# Swapping side chains in an antibody against a sigma-70 region 4 protein

An aspartate on a target helix, ringed by basic antibody side chains, marks this site. The target is an RNA polymerase sigma-70 region 4 domain-containing protein from an Oscillospiraceae bacterium, and the binder is an antibody Fv. All structures and binding outcomes here are computed, and none is measured.

Target: MDFLEILTSAREAEHEVAAELEQVERLHRIMKNTGHSLAYAQALAENLAKFERELNDGVDRAVDAKREALKILSALSGDERAVLYQYFILAKEWRKIADEMFISERQIFNIRKKALARLDRHYNSAKAS

Starting design: VH: QVQLVESGGGLVKPGGSLRLSCAASGFDFSDDKMNWVRQAPGKGLEWVGRIRSKEHGGTTDHAAPVKGRFAISRDDSENTLYLQMNSLKTEDTAVYYCTTKLYYSYGGYVPNSFVWGQGTMVTVSS VL: DIQMTQSPSSLSASVGDRVTITCRAGQSVAPFLNWYQQKPGKAPKLLIYAADFLESGVPSRFSGSGSGTDFTLTISSLQREDFATYYCQQSYYPYSFGGGTKVEIK

Numbering is sequential along each chain. Each mutant is built on and compared with the working design, initially the starting sequence.

## Heavy-chain Y to H at position 104 and G to S at 107; light-chain F to V at 53

Problem: Heavy-chain Y104 rests on target A49, heavy-chain G107 has no lasting contact, and light-chain F53 covers target H28, M31 and K32. Do these swaps improve or worsen binding?

Solution: They are predicted to worsen it. Neither new heavy-chain residue holds the target, and the valine only grazes target H28. Lost aromatic surface may explain the decline.

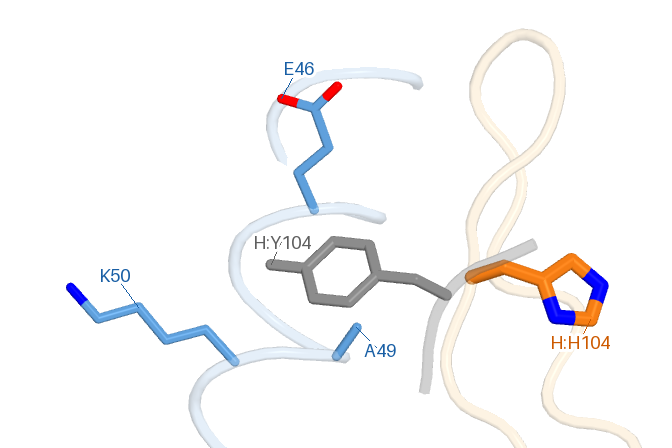
Heavy-chain Y to H at position 104 near target E46, A49 and K50, with the old side chain gray, the new orange and the target blue. Dashes in these pictures mark polar contacts in a single prediction; the text counts only contacts that most of the models share.

## Heavy-chain Y to S at position 104; light-chain Y to F at 92 and Y to N at 93

Problem: Heavy-chain Y104 meets target A49, light-chain Y92 brushes target V17, and light-chain Y93 engages target V63 and R67. Is this mutant a gain or a loss?

Solution: Seemingly a loss in predicted binding. Both new light-chain residues reach target V59, but the A49 contact and the hydrogen bond to target R67 disappear, perhaps outweighing that gain.

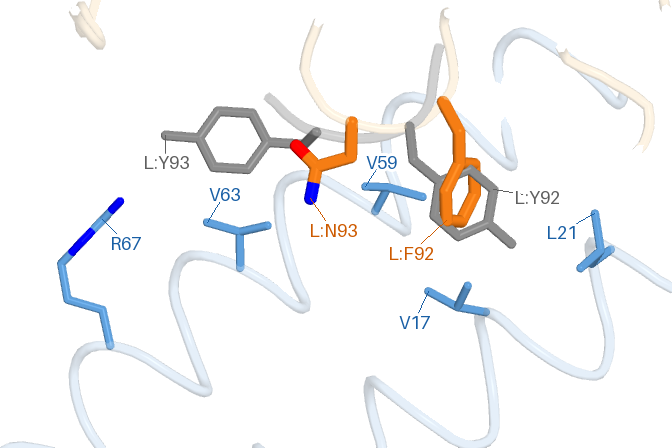
Light-chain Y to F at position 92 and Y to N at 93, near target V17, V59, V63 and R67.

## Light-chain Y to I at position 93

Problem: This tyrosine lies against target V63 and hydrogen-bonds to R67. Does isoleucine improve complementarity?

Solution: No, modelled binding is about unchanged, and the swap is dropped. Isoleucine contacts target V59 and V63, so nonpolar packing may offset the missing hydrogen bond.

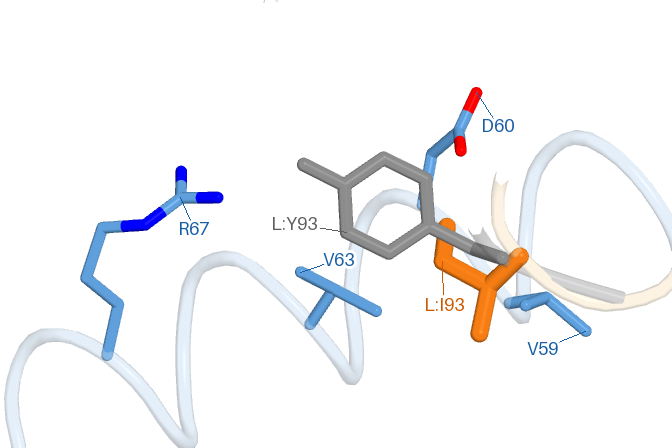
Light-chain Y to I at position 93, near target V59, V63 and R67.

## Heavy-chain R to Y at position 50 and K to H at 101; light-chain F to M at 53

Problem: Heavy-chain R50 and K101 form salt bridges with target D60 and E52 respectively, while light-chain F53 covers the patch around target M31. Would binding suffer?

Solution: Yes, predicted binding suffers greatly. No reliable pose emerges. Removing positive charges opposite an acidic surface is a plausible cause.

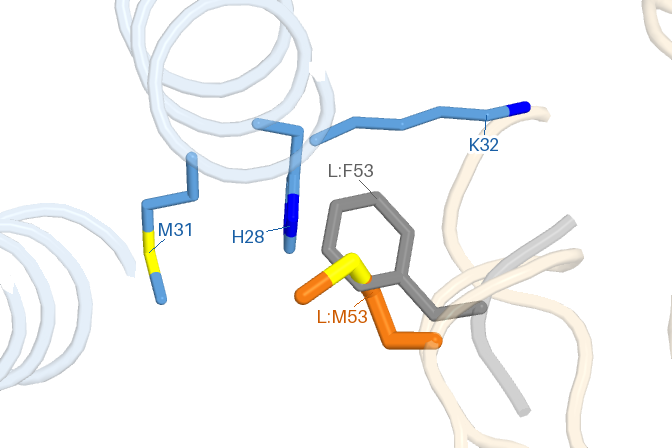
Light-chain F to M at position 53, near target H28, M31 and K32.

## Heavy-chain R to K at position 52

Problem: This arginine forms salt bridges with target D60 and D64. What's the verdict on lysine?

Solution: Unfavourable, with far weaker predicted binding and no dependable placement. Lysine keeps the charge, so arginine's reach and broad guanidinium group probably help span the aspartates.

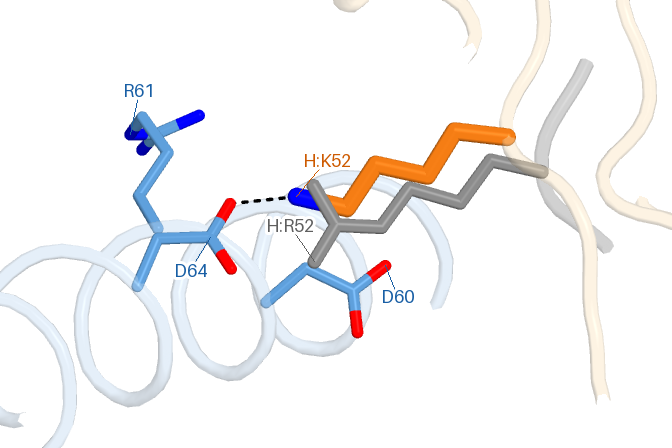
Heavy-chain R to K at position 52, near target D60 and D64.

## Heavy-chain R to S at position 50, G to R at 107 and P to V at 111

Problem: Heavy-chain R50 pairs with target D60, while the glycine and proline lack stable contacts. Is this change favourable?

Solution: No, it is computed to be strongly unfavourable, and the pose is uncertain. Losing that salt bridge may matter, though the other swaps could contribute.

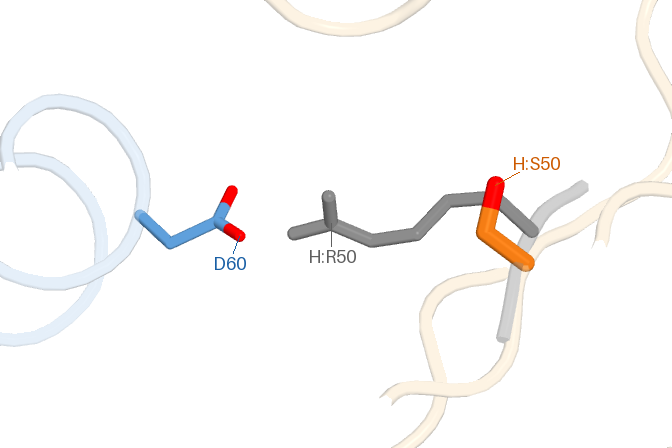
Heavy-chain R to S at position 50, near target D60.

## Heavy-chain R to Y at position 52, Y to E at 103 and G to N at 108

Problem: The arginine bridges target D60 and D64, the original tyrosine lies along target E52 and R53, and the glycine skims target E46. Does binding improve or worsen?

Solution: It worsens sharply in the prediction, leaving no trustworthy contacts. Removing a positive charge and adding a negative one near target E52 could both hurt.

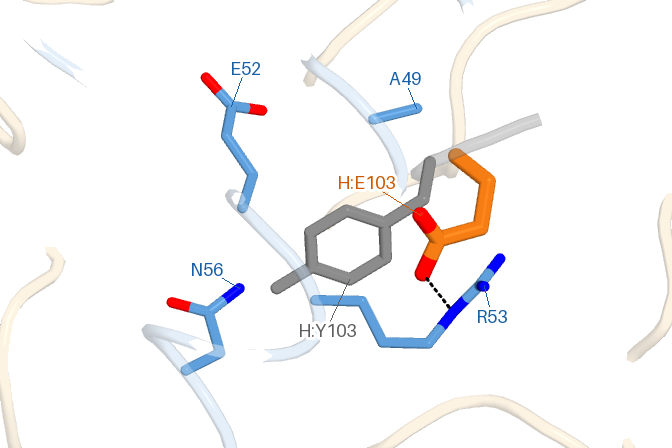
Heavy-chain Y to E at position 103, near target E52 and R53.

## Heavy-chain K to R at position 33 and Y to T at 103; light-chain Y to W at 92

Problem: Heavy-chain K33 hydrogen-bonds to target N56 and pairs with D57 and D60. Heavy-chain Y103 meets target E52 and R53, and light-chain Y92 brushes target V17. Gain or loss?

Solution: Seemingly a large loss in predicted binding, with no settled pose. Arginine may not fit the lysine's polar network, but its effect is not isolated.

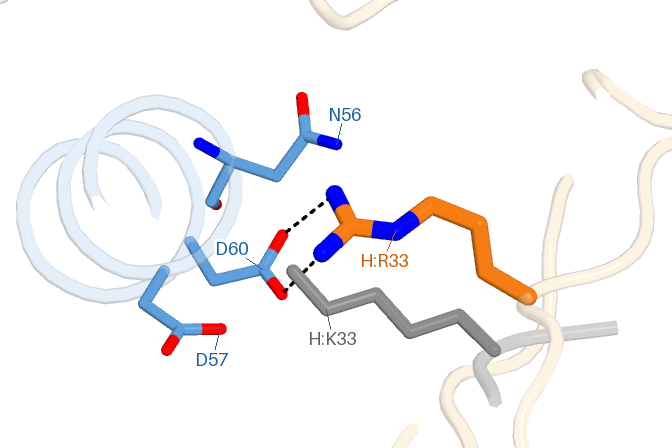
Heavy-chain K to R at position 33, near target N56, D57 and D60.

## Heavy-chain R to K at position 52 and Y to P at 109; light-chain A to G at 30

Problem: The arginine spans target D60 and D64, the tyrosine grazes target A45, and the alanine skims target L21 and E25. Does complementarity improve?

Solution: No, modelled binding worsens, and placement is unreliable. The lysine is the likely cause, since it hurts alone. Why the loss is smaller here is unexplained.

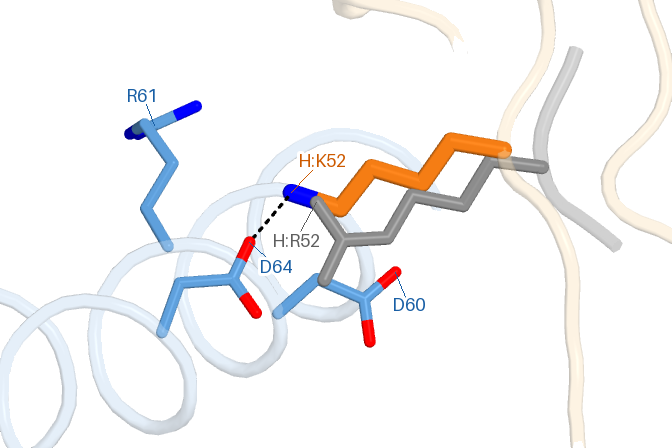
Heavy-chain R to K at position 52, near target D60, R61 and D64.

## Heavy-chain H to F at position 56

Problem: This histidine touches and hydrogen-bonds to target D57. Would binding suffer with phenylalanine?

Solution: No, it is actually expected to improve, and this mutant becomes the working design. The ring lies against target D57 and D60, so broader packing may repay the lost hydrogen bond.

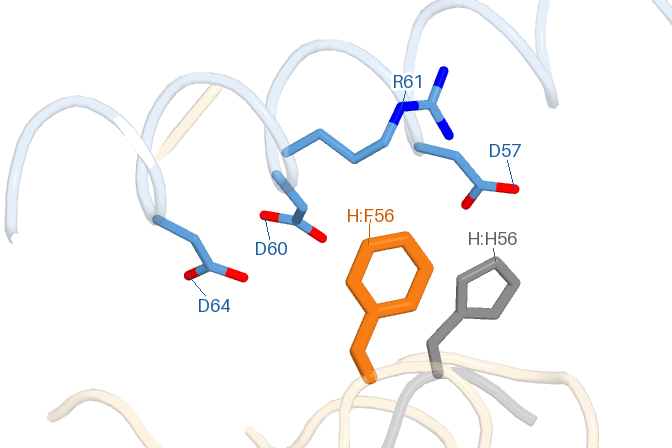
Heavy-chain H to F at position 56, near target D57 and D60.

## Heavy-chain Y to S at position 106 and Y to L at 109; light-chain Y to H at 93

Problem: Heavy-chain Y106 has no regular partner, heavy-chain Y109 grazes target L38, and light-chain Y93 engages target V63 and R67. What's the verdict?

Solution: Favourable: predicted binding improves, and all three swaps carry forward. Histidine meets target V59 and V63 and hydrogen-bonds to D60, while neither new heavy-chain residue makes lasting contact. A compact polar ring may suit this mixed patch, though the credit cannot be separated.

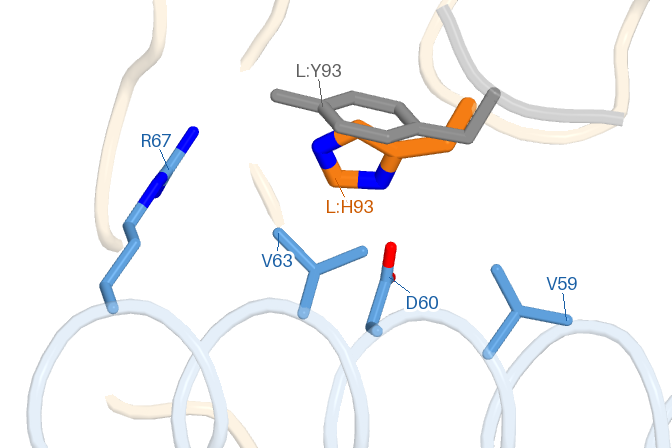
Light-chain Y to H at position 93, near target V59, D60 and V63.

## Heavy-chain F to H at position 56, Y to L at 104 and N to S at 112

Problem: The phenylalanine now rests on target D57 and the tyrosine on target E46, while the asparagine hydrogen-bonds to target E52. Is this change favourable?

Solution: Yes, it is predicted to be favourable, and the working design takes all three swaps. Histidine and serine keep those contacts, and leucine meets target A45 and E46. Nearby, heavy-chain K101 regains a salt bridge to target E52, the heavy-chain G107 backbone hydrogen-bonds to target E46, and heavy-chain L109 reaches target L38. The whole CDR-H3 loop may be seated better.

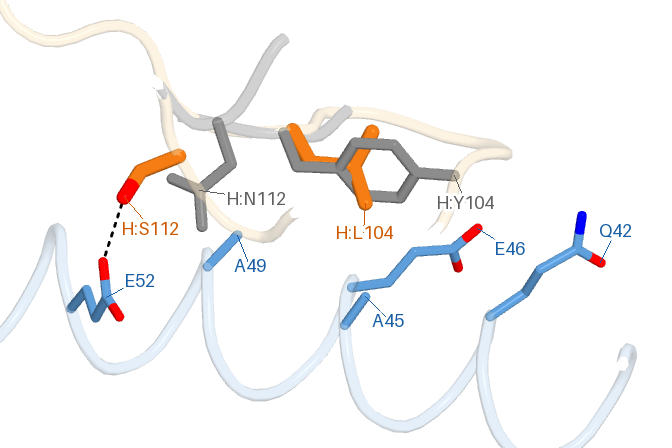
Heavy-chain Y to L at position 104 and N to S at 112, near target A45, E46 and E52.

## Heavy-chain S to Y at position 106 and L to I at 109; light-chain F to S at 53

Problem: Heavy-chain S106 skims target E46, heavy-chain L109 fits against target L38, A41 and Q42, and light-chain F53 covers target H28, M31 and K32. Does binding improve or worsen?

Solution: Predicted binding worsens. Tyrosine finds no partner, isoleucine and the new serine make only glancing contact, and heavy-chain L104 loses its packing. Poorer coverage of both patches is the likely reason.

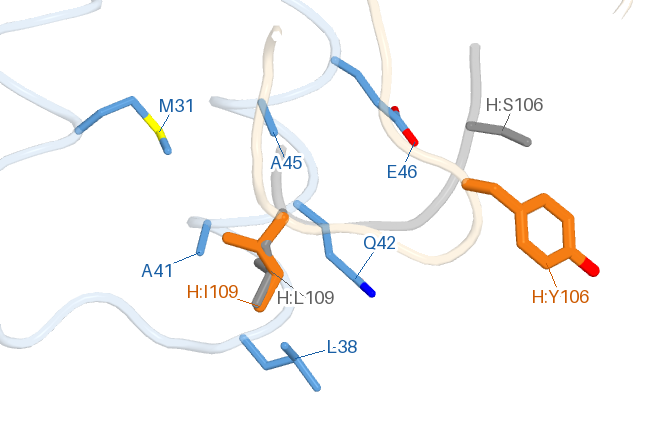
Heavy-chain L to I at position 109 and S to Y at 106, near target L38, A41, Q42 and E46.

## Heavy-chain S to R at position 106

Problem: This serine only brushes target E46. Is arginine a gain or a loss?

Solution: Seemingly neither; the prediction is a wash, so serine stays. Arginine also just brushes target E46, suggesting that opposite charges add little without the geometry for a salt bridge.

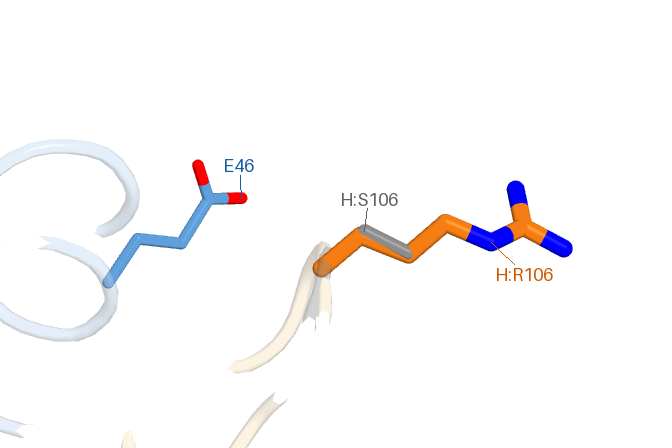
Heavy-chain S to R at position 106, near target E46.

## Heavy-chain R to G at position 52, Y to R at 103 and L to M at 109

Problem: Heavy-chain R52 bridges target D60 and D64, the tyrosine covers target A49, E52 and R53, and the leucine meets target L38, A41 and Q42. Does complementarity improve?

Solution: No, modelled binding worsens greatly. Glycine loses the salt bridges and the new arginine sits near like-charged target R53. Both seem likelier causes than methionine, which retains target L38 and Q42.

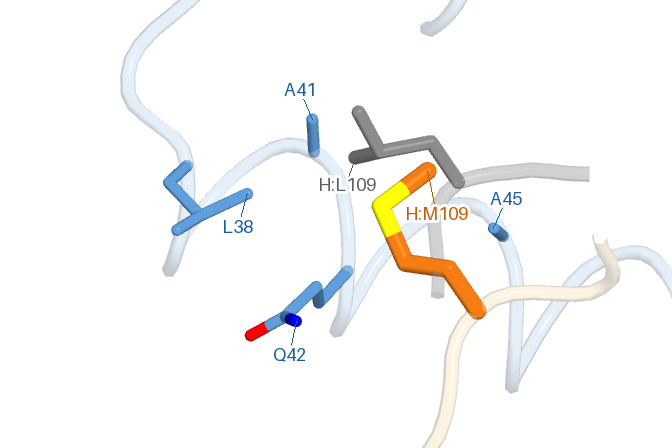
Heavy-chain L to M at position 109, near target L38, A41 and Q42.

## Heavy-chain P to I at position 111

Problem: This proline now nestles among target M31, A45, L48 and A49. Would binding suffer with isoleucine?

Solution: Yes, it is expected to suffer. Isoleucine makes no lasting contact, and heavy-chain L104 and G107 lose their hold on target E46. Proline's rigid ring probably shapes the loop as well as filling space.

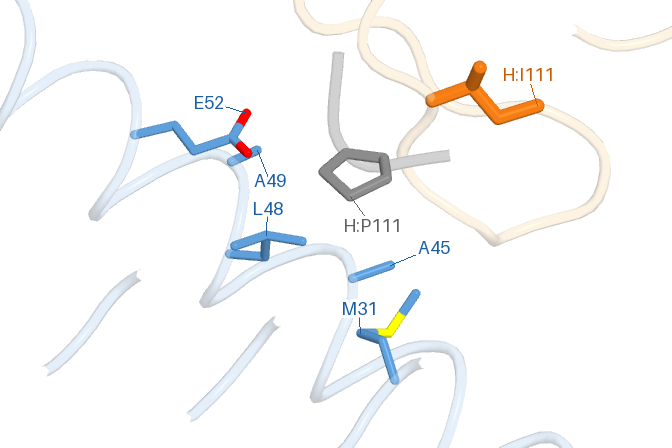
Heavy-chain P to I at position 111, near target M31, A45, L48 and A49.

## Light-chain S to R at position 91

Problem: This serine lightly touches target N56. What's the verdict on arginine?

Solution: Unfavourable, with weaker predicted binding. Arginine merely grazes target E52 and N56, while light-chain H93 loses packing against target D60. The added bulk may disturb the loop.

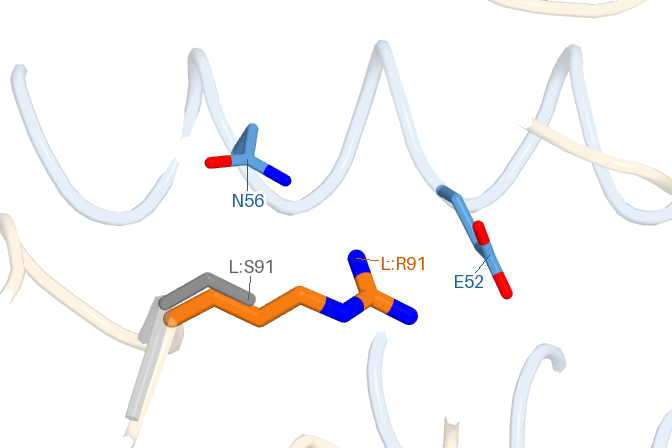
Light-chain S to R at position 91, near target E52 and N56.

## The resulting design and what the target wants

The best design carries heavy-chain Y to L at position 104, Y to S at 106, Y to L at 109 and N to S at 112, plus light-chain Y to H at 93. Heavy-chain position 56 is back to histidine. Predicted binding is far better than at the start, with a confidently modelled interface.

Final design: VH: QVQLVESGGGLVKPGGSLRLSCAASGFDFSDDKMNWVRQAPGKGLEWVGRIRSKEHGGTTDHAAPVKGRFAISRDDSENTLYLQMNSLKTEDTAVYYCTTKLYLSSGGLVPSSFVWGQGTMVTVSS VL: DIQMTQSPSSLSASVGDRVTITCRAGQSVAPFLNWYQQKPGKAPKLLIYAADFLESGVPSRFSGSGSGTDFTLTISSLQREDFATYYCQQSYHPYSFGGGTKVEIK

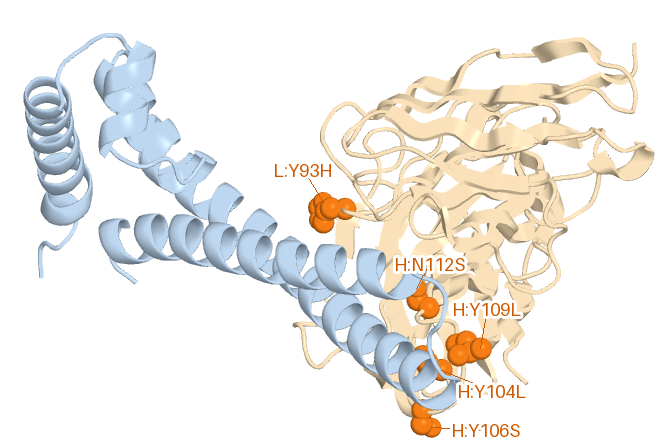
The final complex, with the target pale blue, the binder pale orange and side chains that differ from the start as orange spheres.

The predictions favour basic side chains along the target's acidic stripe of E52, D57, D60 and D64. Heavy-chain K33, R50, R52 and K101 supply them, with the clearest evidence for arginine at 52. They also favour rings at heavy-chain 103 and light-chain 53, and a light-chain H93 that combines packing with a hydrogen bond. Across the target surface from M31 to A49, the preferred CDR-H3 loop has leucines at 104 and 109, proline at 111 and a small polar residue at 112, although only the proline is tested alone.

The predictions argue against treating lysine as equivalent to arginine, placing positive charge beside target R53, replacing the loop's proline, or putting a bulky arginine at light-chain 91.